# Recognizing a PTS EIIA Domain with a Helical Minibinder

A surface that mixes exposed methionines and leucines with histidines and charged side chains poses a chemical problem: a partner must cover the nonpolar groups while compensating any polar ones it deprives of water. The target here, a PTS EIIA type-2 domain-containing protein from Lactobacillales, presents such a surface to a 94-residue minibinder.

Target sequence: MENLFVYTNVAANTREAVFAFLSAKIVEVGKATNEQAVKIGLKQREAEGTTGMMDGFAIPHAKSESIEEPTIIILKLTNAVAWDSLDGQPIKYVIALFIPAAEAGTSHLALLSQMARMLMDEGFKQAFITASTQEEIVGLIDFKLEGMLKK

Starting binder: SEEDKKFAKEFAKELLEKINKGVSKEEIKKFLKEKMQKNPERFYYLISENLGEEMLIFFKEENGKIKLNEEEFDKYVPFFIIVAHDLALEILKQ

A model of the two together, with the target as the first chain:
Amino acid sequence: MENLFVYTNVAANTREAVFAFLSAKIVEVGKATNEQAVKIGLKQREAEGTTGMMDGFAIPHAKSESIEEPTIIILKLTNAVAWDSLDGQPIKYVIALFIPAAEAGTSHLALLSQMARMLMDEGFKQAFITASTQEEIVGLIDFKLEGMLKK
Amino acid sequence: SEEDKKFAKEFAKELLEKINKGVSKEEIKKFLKEKMQKNPERFYYLISENLGEEMLIFFKEENGKIKLNEEEFDKYVPFFIIVAHDLALEILKQ
């Protein structure tokens, strides 16, 4: 999976540190060209309203001209982080979505909806929380979601 | 239809106004629940067209009519609020 990256045991301890980690990683893996532009995109969306959902999950996302293709970066944090989540729980599981500005529009809503809907599946959510390796987490990802990224 | 587009834009404006004013997540949940209960068929089609059929879990059919599935809504509304926020932003771009 060229557009899906998974990191476990991530030691970022604040929401800002998570955004910095994500922005550095998407450039490091060659899917974006400007680290600060990506970080600004993440912060801009978060300022419009929290992306912390429930049960320790957040779905931060950014649209940027710096992003070259749709990319998902998944983090399992070592310690839960305050995120002003909608259920009041701190965040330990980050599923970040990065969208090129040219592909922004209603089409990204389907991908965001699929990611959110996947977390409404209790079996998937439990398997994700239990998983300890990149390979296990990649194996849980629905081929439908993978197909939408390559589109 | 023109009536469906007007409904969608009014919904998007109301939701964004509440978010921008910083009202509580409980108020946003109450707003969404009341809107979807009042116009379940319109929200069914709005969600189907823009978010996909997988997000229709918030609805059920009862006596041939579409109604809000309150149990599913109350359980999963935090996931929906974030998606609805992005939906509202996209509606107002149109």

All structures and outcomes described here come from computation, not experiment. Each variant is built on and compared with the reference, the best design so far. Mutated residues always belong to the binder, and the residues they contact to the target.

## Asn50 to Tyr and Asp86 to Trp

Asn50 grazes target Thr106, Leu109 and Ala110. Asp86 forms a salt bridge with Arg45, hydrogen-bonds to His61 and touches Leu112. The variant is predicted to bind far more weakly.

Tyr50 rests against Thr106 and Leu109, while Trp86 keeps the His61 bond and reaches Ile59. Trading an ion pair for a bulky ring is the likely cost, though neither mutation is tested alone.

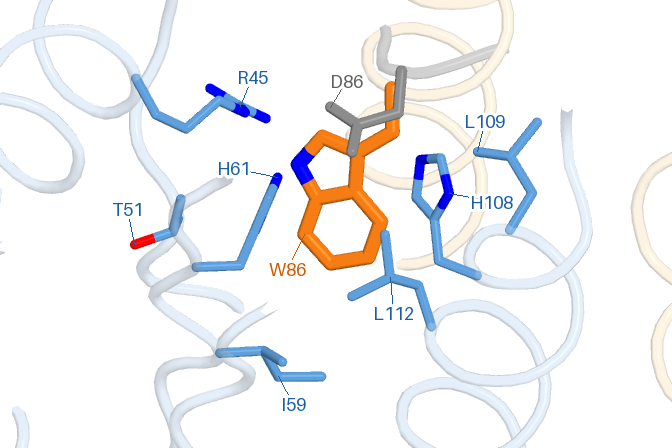
Asp86 to Trp, with the old side chain gray, the new one orange, and target residues including Arg45, Ile59 and His61 blue. Here and below, any dashes link polar atoms that lie close in one sampled model; the text counts only contacts that most of the models share.

## Glu54 to Gln and Ile82 to Tyr

Glu54 hydrogen-bonds to target Gln114, contacts Arg117 and pairs with Lys144; Ile82 lies against Thr51, Met53 and Leu86. The modelled interaction gets weaker.

Gln54 adds a hydrogen bond to the Ala110 backbone, and Tyr82 bonds to His61 and the Ile59 backbone. These gains may not repay the loss of the salt bridge and the Leu86 contact.

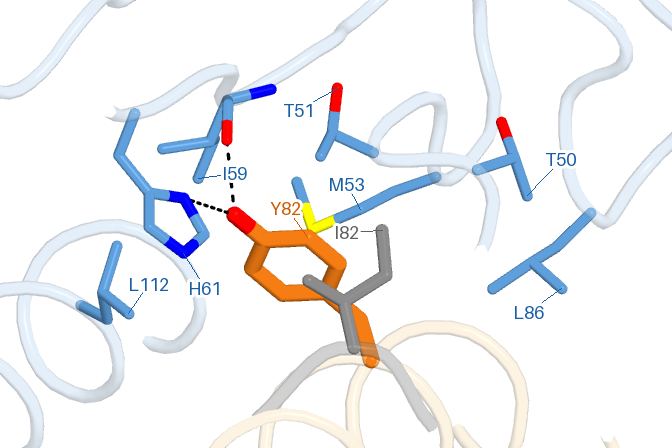
Ile82 to Tyr among target Thr51, Met53, Ile59 and His61.

## Met55 to Gly and Lys75 to Arg

Met55 covers target Ser113 and Met120, whereas Lys75 only brushes Met54 and Glu122. This pair is computed to be strongly unfavorable.

Gly55 offers just a backbone hydrogen bond to Ser113, and Arg75 stays peripheral. Glycine removes side-chain packing and tends to destabilize helices, making it the likelier cause.

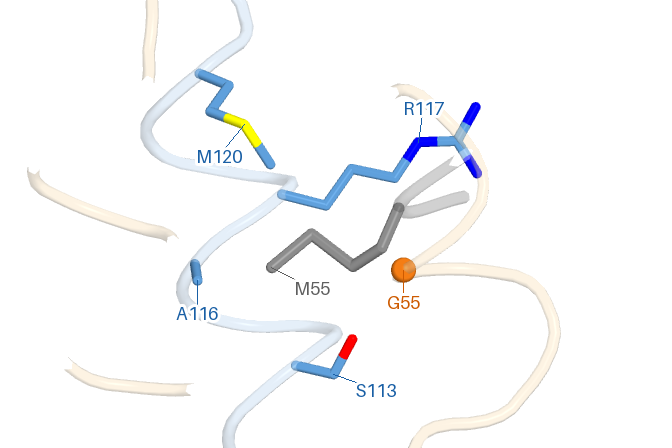
Met55 to Gly beside target Ser113 and Met120.

## Ile81 to Tyr and Glu90 to Ile

Ile81 touches target Leu86. Glu90 pairs with Lys63 and lies along Gly105, His108 and Leu109. Predicted binding is essentially unchanged, and the reference stays.

Both new residues keep the packing partners of the old ones, but the salt bridge disappears. That ion pair may be dispensable, or other changes may offset its loss.

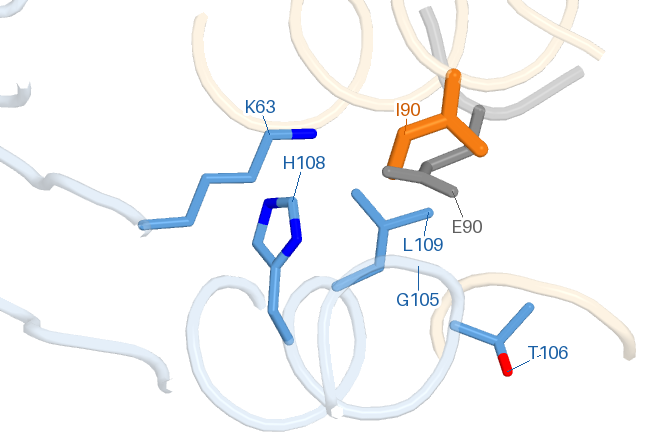
Glu90 to Ile near target Lys63, Gly105, His108 and Leu109.

## Lys25 to Tyr and Ile82 to Tyr

Lys25, on the second helix, hydrogen-bonds to the backbone of target Ser85 and touches Leu86. Ile82 meets Thr51, Met53 and Leu86. The variant underperforms in silico.

Tyr25 loses the hydrogen bond and scarcely reaches Leu86, while Tyr82 again bonds to the Ile59 backbone and leaves Leu86. Both Tyr82 variants fall behind, suggesting a poor fit for the ring, although each carries another mutation.

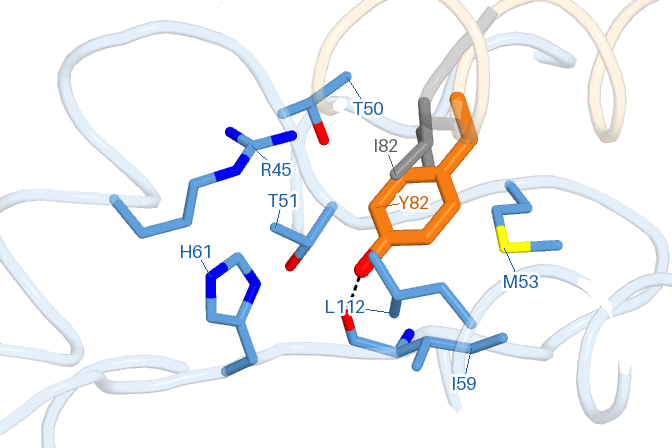
Ile82 to Tyr with target Thr51, Met53, Ile59 and Leu112.

## Phe79 to Glu and Ile82 to Leu

Phe79 sits among target Met53, Met54, Leu119 and Met120, with Ile82 nearby on Thr51, Met53 and Leu86. The modelled interaction holds roughly steady, and neither mutation is kept.

Glu79 retains Met53 and Met120, and Leu82 exchanges Leu86 for Ile59. Binder His85 gains a hydrogen bond to target Arg45. Compensation is possible, but the contacts do not clearly explain why a charge is tolerated in this nonpolar patch.

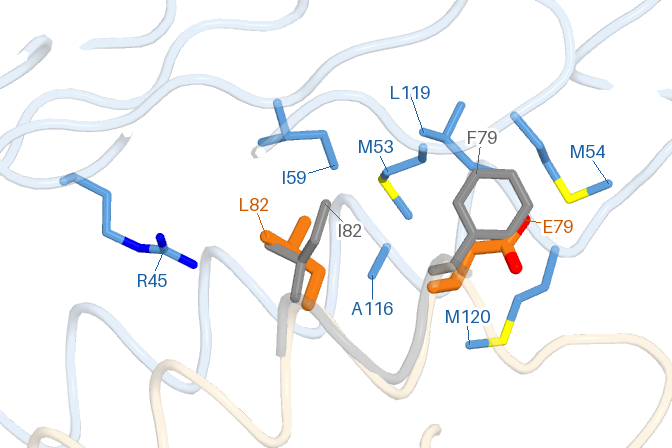
Phe79 to Glu and Ile82 to Leu against target Met53, Met54, Ile59 and Met120.

## Phe79 to Tyr and His85 to Leu

Phe79 occupies that same methionine-rich patch, and His85, further along the fifth helix, touches target Glu48. The variant is predicted to bind more tightly and becomes the reference.

Tyr79 preserves the ring's packing and adds a hydrogen bond to Lys125, while Leu85 spreads across Arg45, Glu48 and Gly49. Either may help by extending contact without surrendering its old partners, even as binder Tyr76 loses its hydrogen bonds to the target.

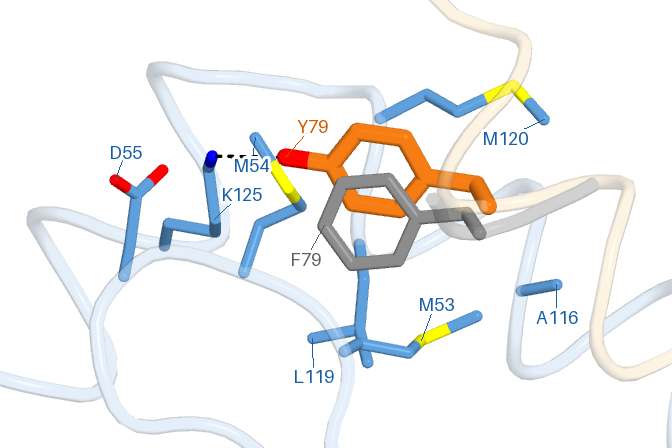
Phe79 to Tyr amid target Met53, Met54, Leu119, Met120 and Lys125.

## Met55 to Leu and Ile57 to Phe

On the fourth helix, Met55 contacts target Ser113 and Met120, while Ile57 now only skims Arg117 and Met120. Together the mutations are predicted to strengthen binding, and both join Tyr79 and Leu85 in the reference.

Leu55 keeps only Ser113, but Phe57 settles against Arg117 and Met120. An aromatic face suits both guanidinium and thioether groups, which plausibly explains the gain.

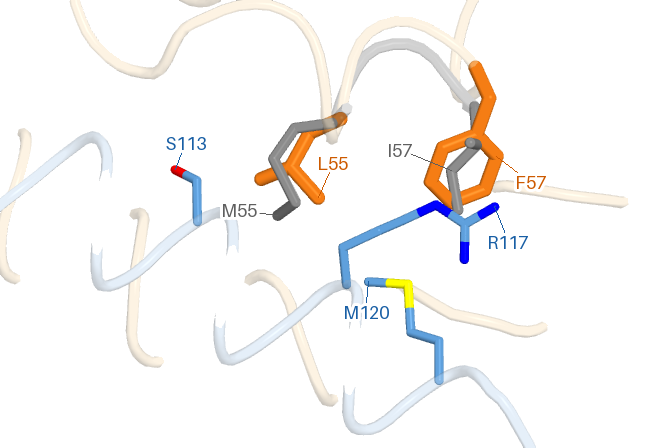
Met55 to Leu and Ile57 to Phe facing target Ser113, Arg117 and Met120.

## Tyr79 to Gln and Leu87 to Ile

Tyr79 links the target's methionine patch to Lys125, and Leu87 hardly reaches Leu109. The modelled interaction gets much weaker.

Ile87 moves into contact with Leu109, but Gln79 gives up Met54, Leu119 and Lys125. Those losses probably matter, though the earlier tolerance of Glu79 alongside Leu82 suggests that the ring's value depends on its surroundings.

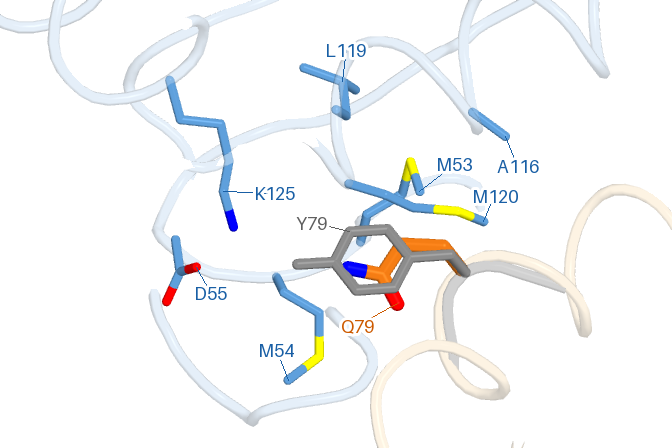
Tyr79 to Gln with target Met53, Met54, Leu119, Met120 and Lys125.

## Glu54 to Asp and Leu85 to Arg

Glu54 rests on target Gln114 and Arg117, and Leu85 on Arg45, Glu48 and Gly49. The combination is computed to be unfavorable.

Asp54 keeps its neighbors. Arg85 packs only against Glu48 and brings a positive charge close to Arg45, so repulsion is a reasonable explanation.

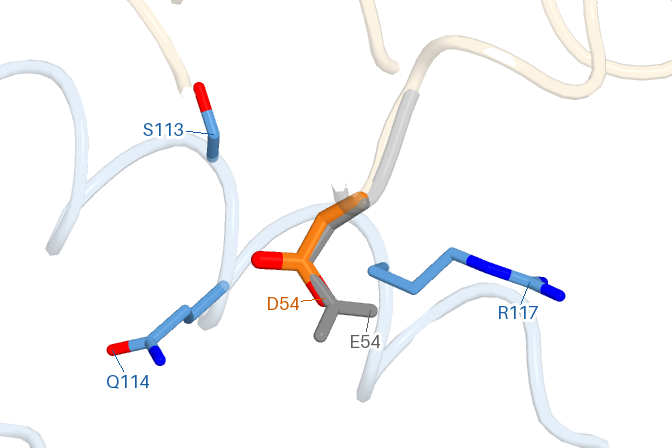
Glu54 to Asp alongside target Ser113, Gln114 and Arg117.

## Leu51 to Gly and Glu54 to Ala

Leu51, on the third helix, meets target Leu109; Glu54 meets Gln114 and Arg117. These truncations are predicted to weaken binding.

Gly51 makes a main-chain hydrogen bond with Ala110, and Ala54 touches Ser113, Gln114 and Arg117. Target Leu109 loses contact with both binder position 51 and binder Glu90, and uncovering it may account for the decline.

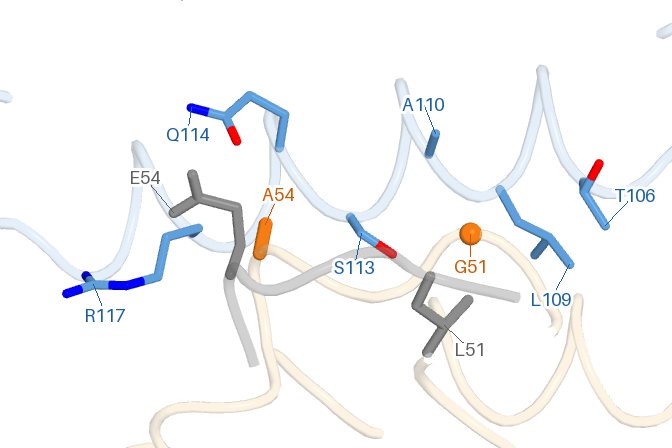
Leu51 to Gly and Glu54 to Ala along target Leu109, Ala110, Gln114 and Arg117.

## Leu51 to Trp and Glu90 to Asp

Leu51 and Glu90 share target Leu109, and Glu90 also reaches Lys63, Gly105 and His108. In silico, the variant underperforms by a wide margin.

Trp51 still touches Leu109. Asp90 keeps the salt bridge but loses the packing, the reverse of the tolerated Ile90. This suggests that packing outweighs charge at position 90, although the bulk of tryptophan may also contribute.

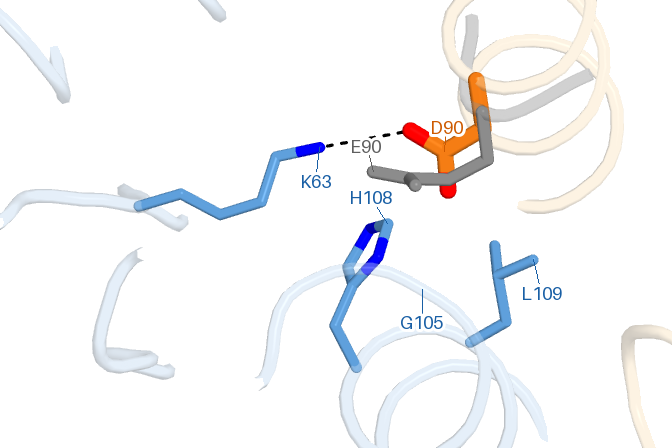
Glu90 to Asp near target Lys63, Gly105, His108 and Leu109.

## Lys25 to Glu and Phe57 to Tyr

In this reference, Lys25 pairs with target Asp84 besides contacting Ser85 and Leu86. Phe57 covers Arg117 and Met120. Much weaker binding is predicted.

Tyr57 keeps the same partners, whereas Glu25 retains only Leu86. The charge reversal is the likelier cause, since it removes both the salt bridge and the hydrogen bond to this loop.

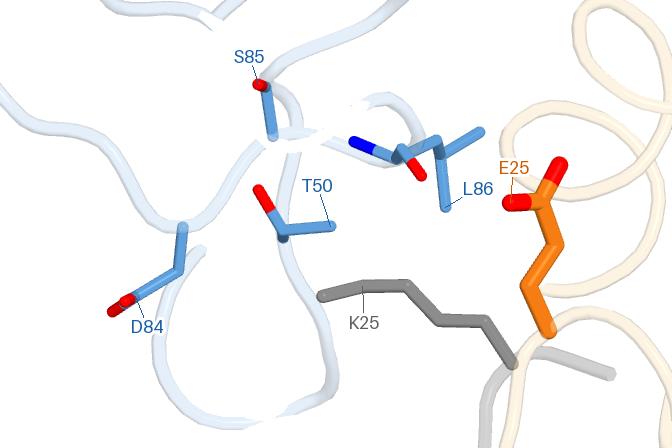
Lys25 to Glu beside target Asp84, Ser85 and Leu86.

## Tyr76 to Ile and Ile81 to Leu

Tyr76 leans on target Met120, and Ile81 on Leu86. The mutations are computed to be highly unfavorable.

Both replacements touch the same residues as before, so the contacts leave this result unexplained.

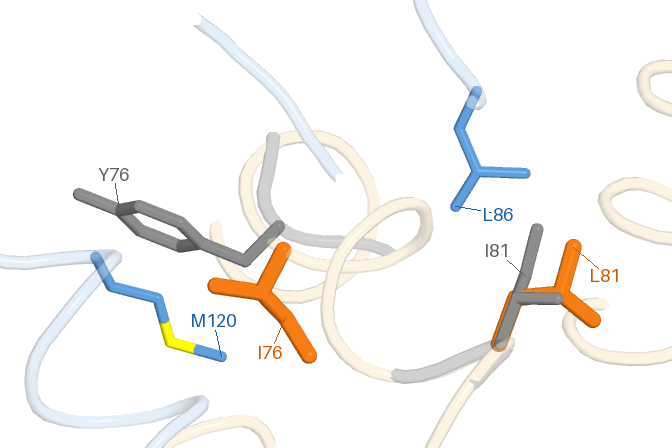
Tyr76 to Ile and Ile81 to Leu with target Met120 and Leu86.

## Pro78 to Ala and Leu89 to Val

Pro78 contacts target Met54, and Leu89 contacts Glu48. The variant performs about as well in silico as the reference, which is retained.

Ala78 still meets Met54, while Val89 nearly lets go of Glu48. Neither the proline ring nor the longer leucine appears essential.

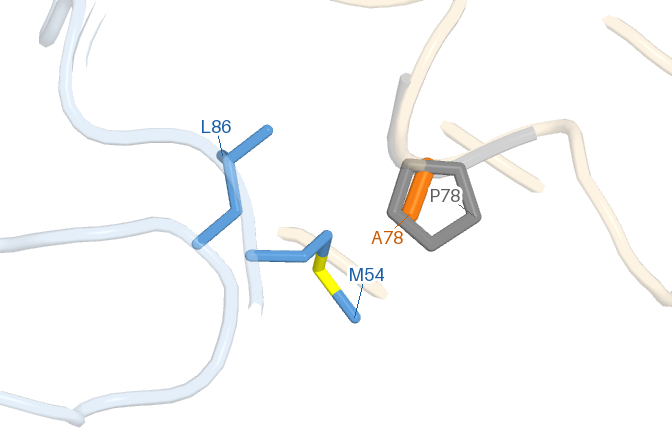
Pro78 to Ala near target Met54 and Leu86.

## Tyr79 to Met and Asp86 to Ser

Tyr79 spans the target's methionine patch and Lys125. Asp86 pairs with Arg45, hydrogen-bonds to His61 and His108, and touches Leu112. The modelled interaction weakens sharply.

Met79 contacts only Ala116 and Met120. Ser86 hydrogen-bonds to Arg45 and His61 but cannot supply a salt bridge. Reduced packing and lost charge pairing may both contribute.

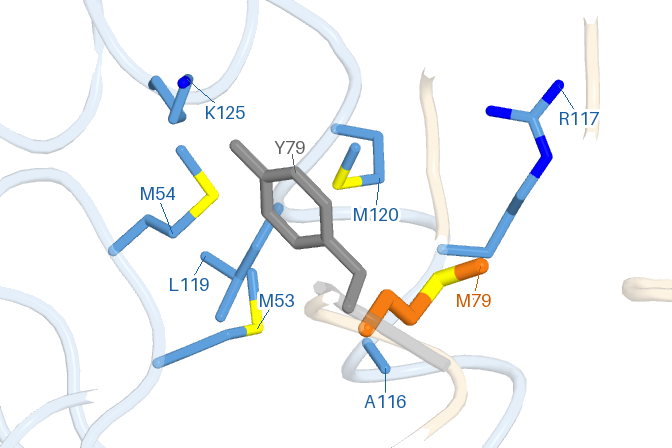
Tyr79 to Met among target Met53, Met54, Ala116, Met120 and Lys125.

## What this target wants from a binder

The best design carries Met55 to Leu, Ile57 to Phe, Phe79 to Tyr and His85 to Leu. It is predicted to bind far more tightly than the starting binder, and its interface is modelled with confidence.

Final binder: SEEDKKFAKEFAKELLEKINKGVSKEEIKKFLKEKMQKNPERFYYLISENLGEELLFFFKEENGKIKLNEEEFDKYVPYFIIVALDLALEILKQ

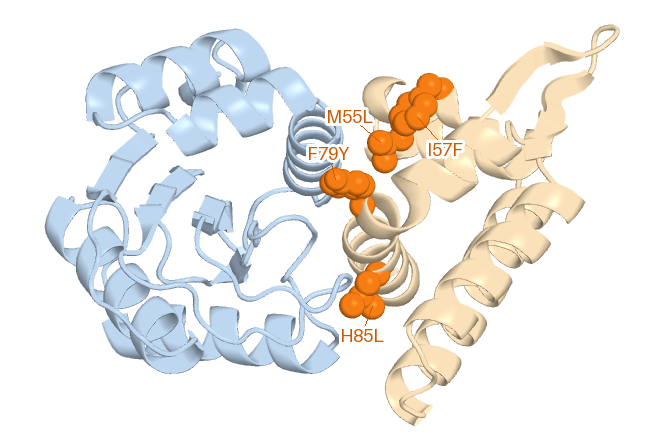
The final complex, with the target pale blue, the binder pale orange and the side chains that differ from the start as orange spheres.

Because the mutations come in pairs, preferences at single positions remain inferences. The binder's fifth helix carries most of the interface. There the predictions favor Tyr79 across the target's methionine patch and Lys125, an aliphatic residue at 82, Leu85 over target Arg45 to Gly49, and Asp86 between target Arg45 and the histidines. Binder position 90 appears to need a side chain that packs against target His108 and Leu109, charged or not.

Around this core, the predictions favor binder Lys25 at the target's Asp84 loop, Leu51 on target Leu109, and Leu55 with Phe57 along target Ser113, Arg117 and Met120. They also favor retaining binder Tyr76 and Ile81, while positions 78 and 89 tolerate smaller residues. They disfavor binders with glycine at 51 or 55, tyrosine at 82, a shortened side chain at 90, no carboxylate at 86, or a charge at 25 or 85 that matches the nearby target Asp84 or Arg45, respectively.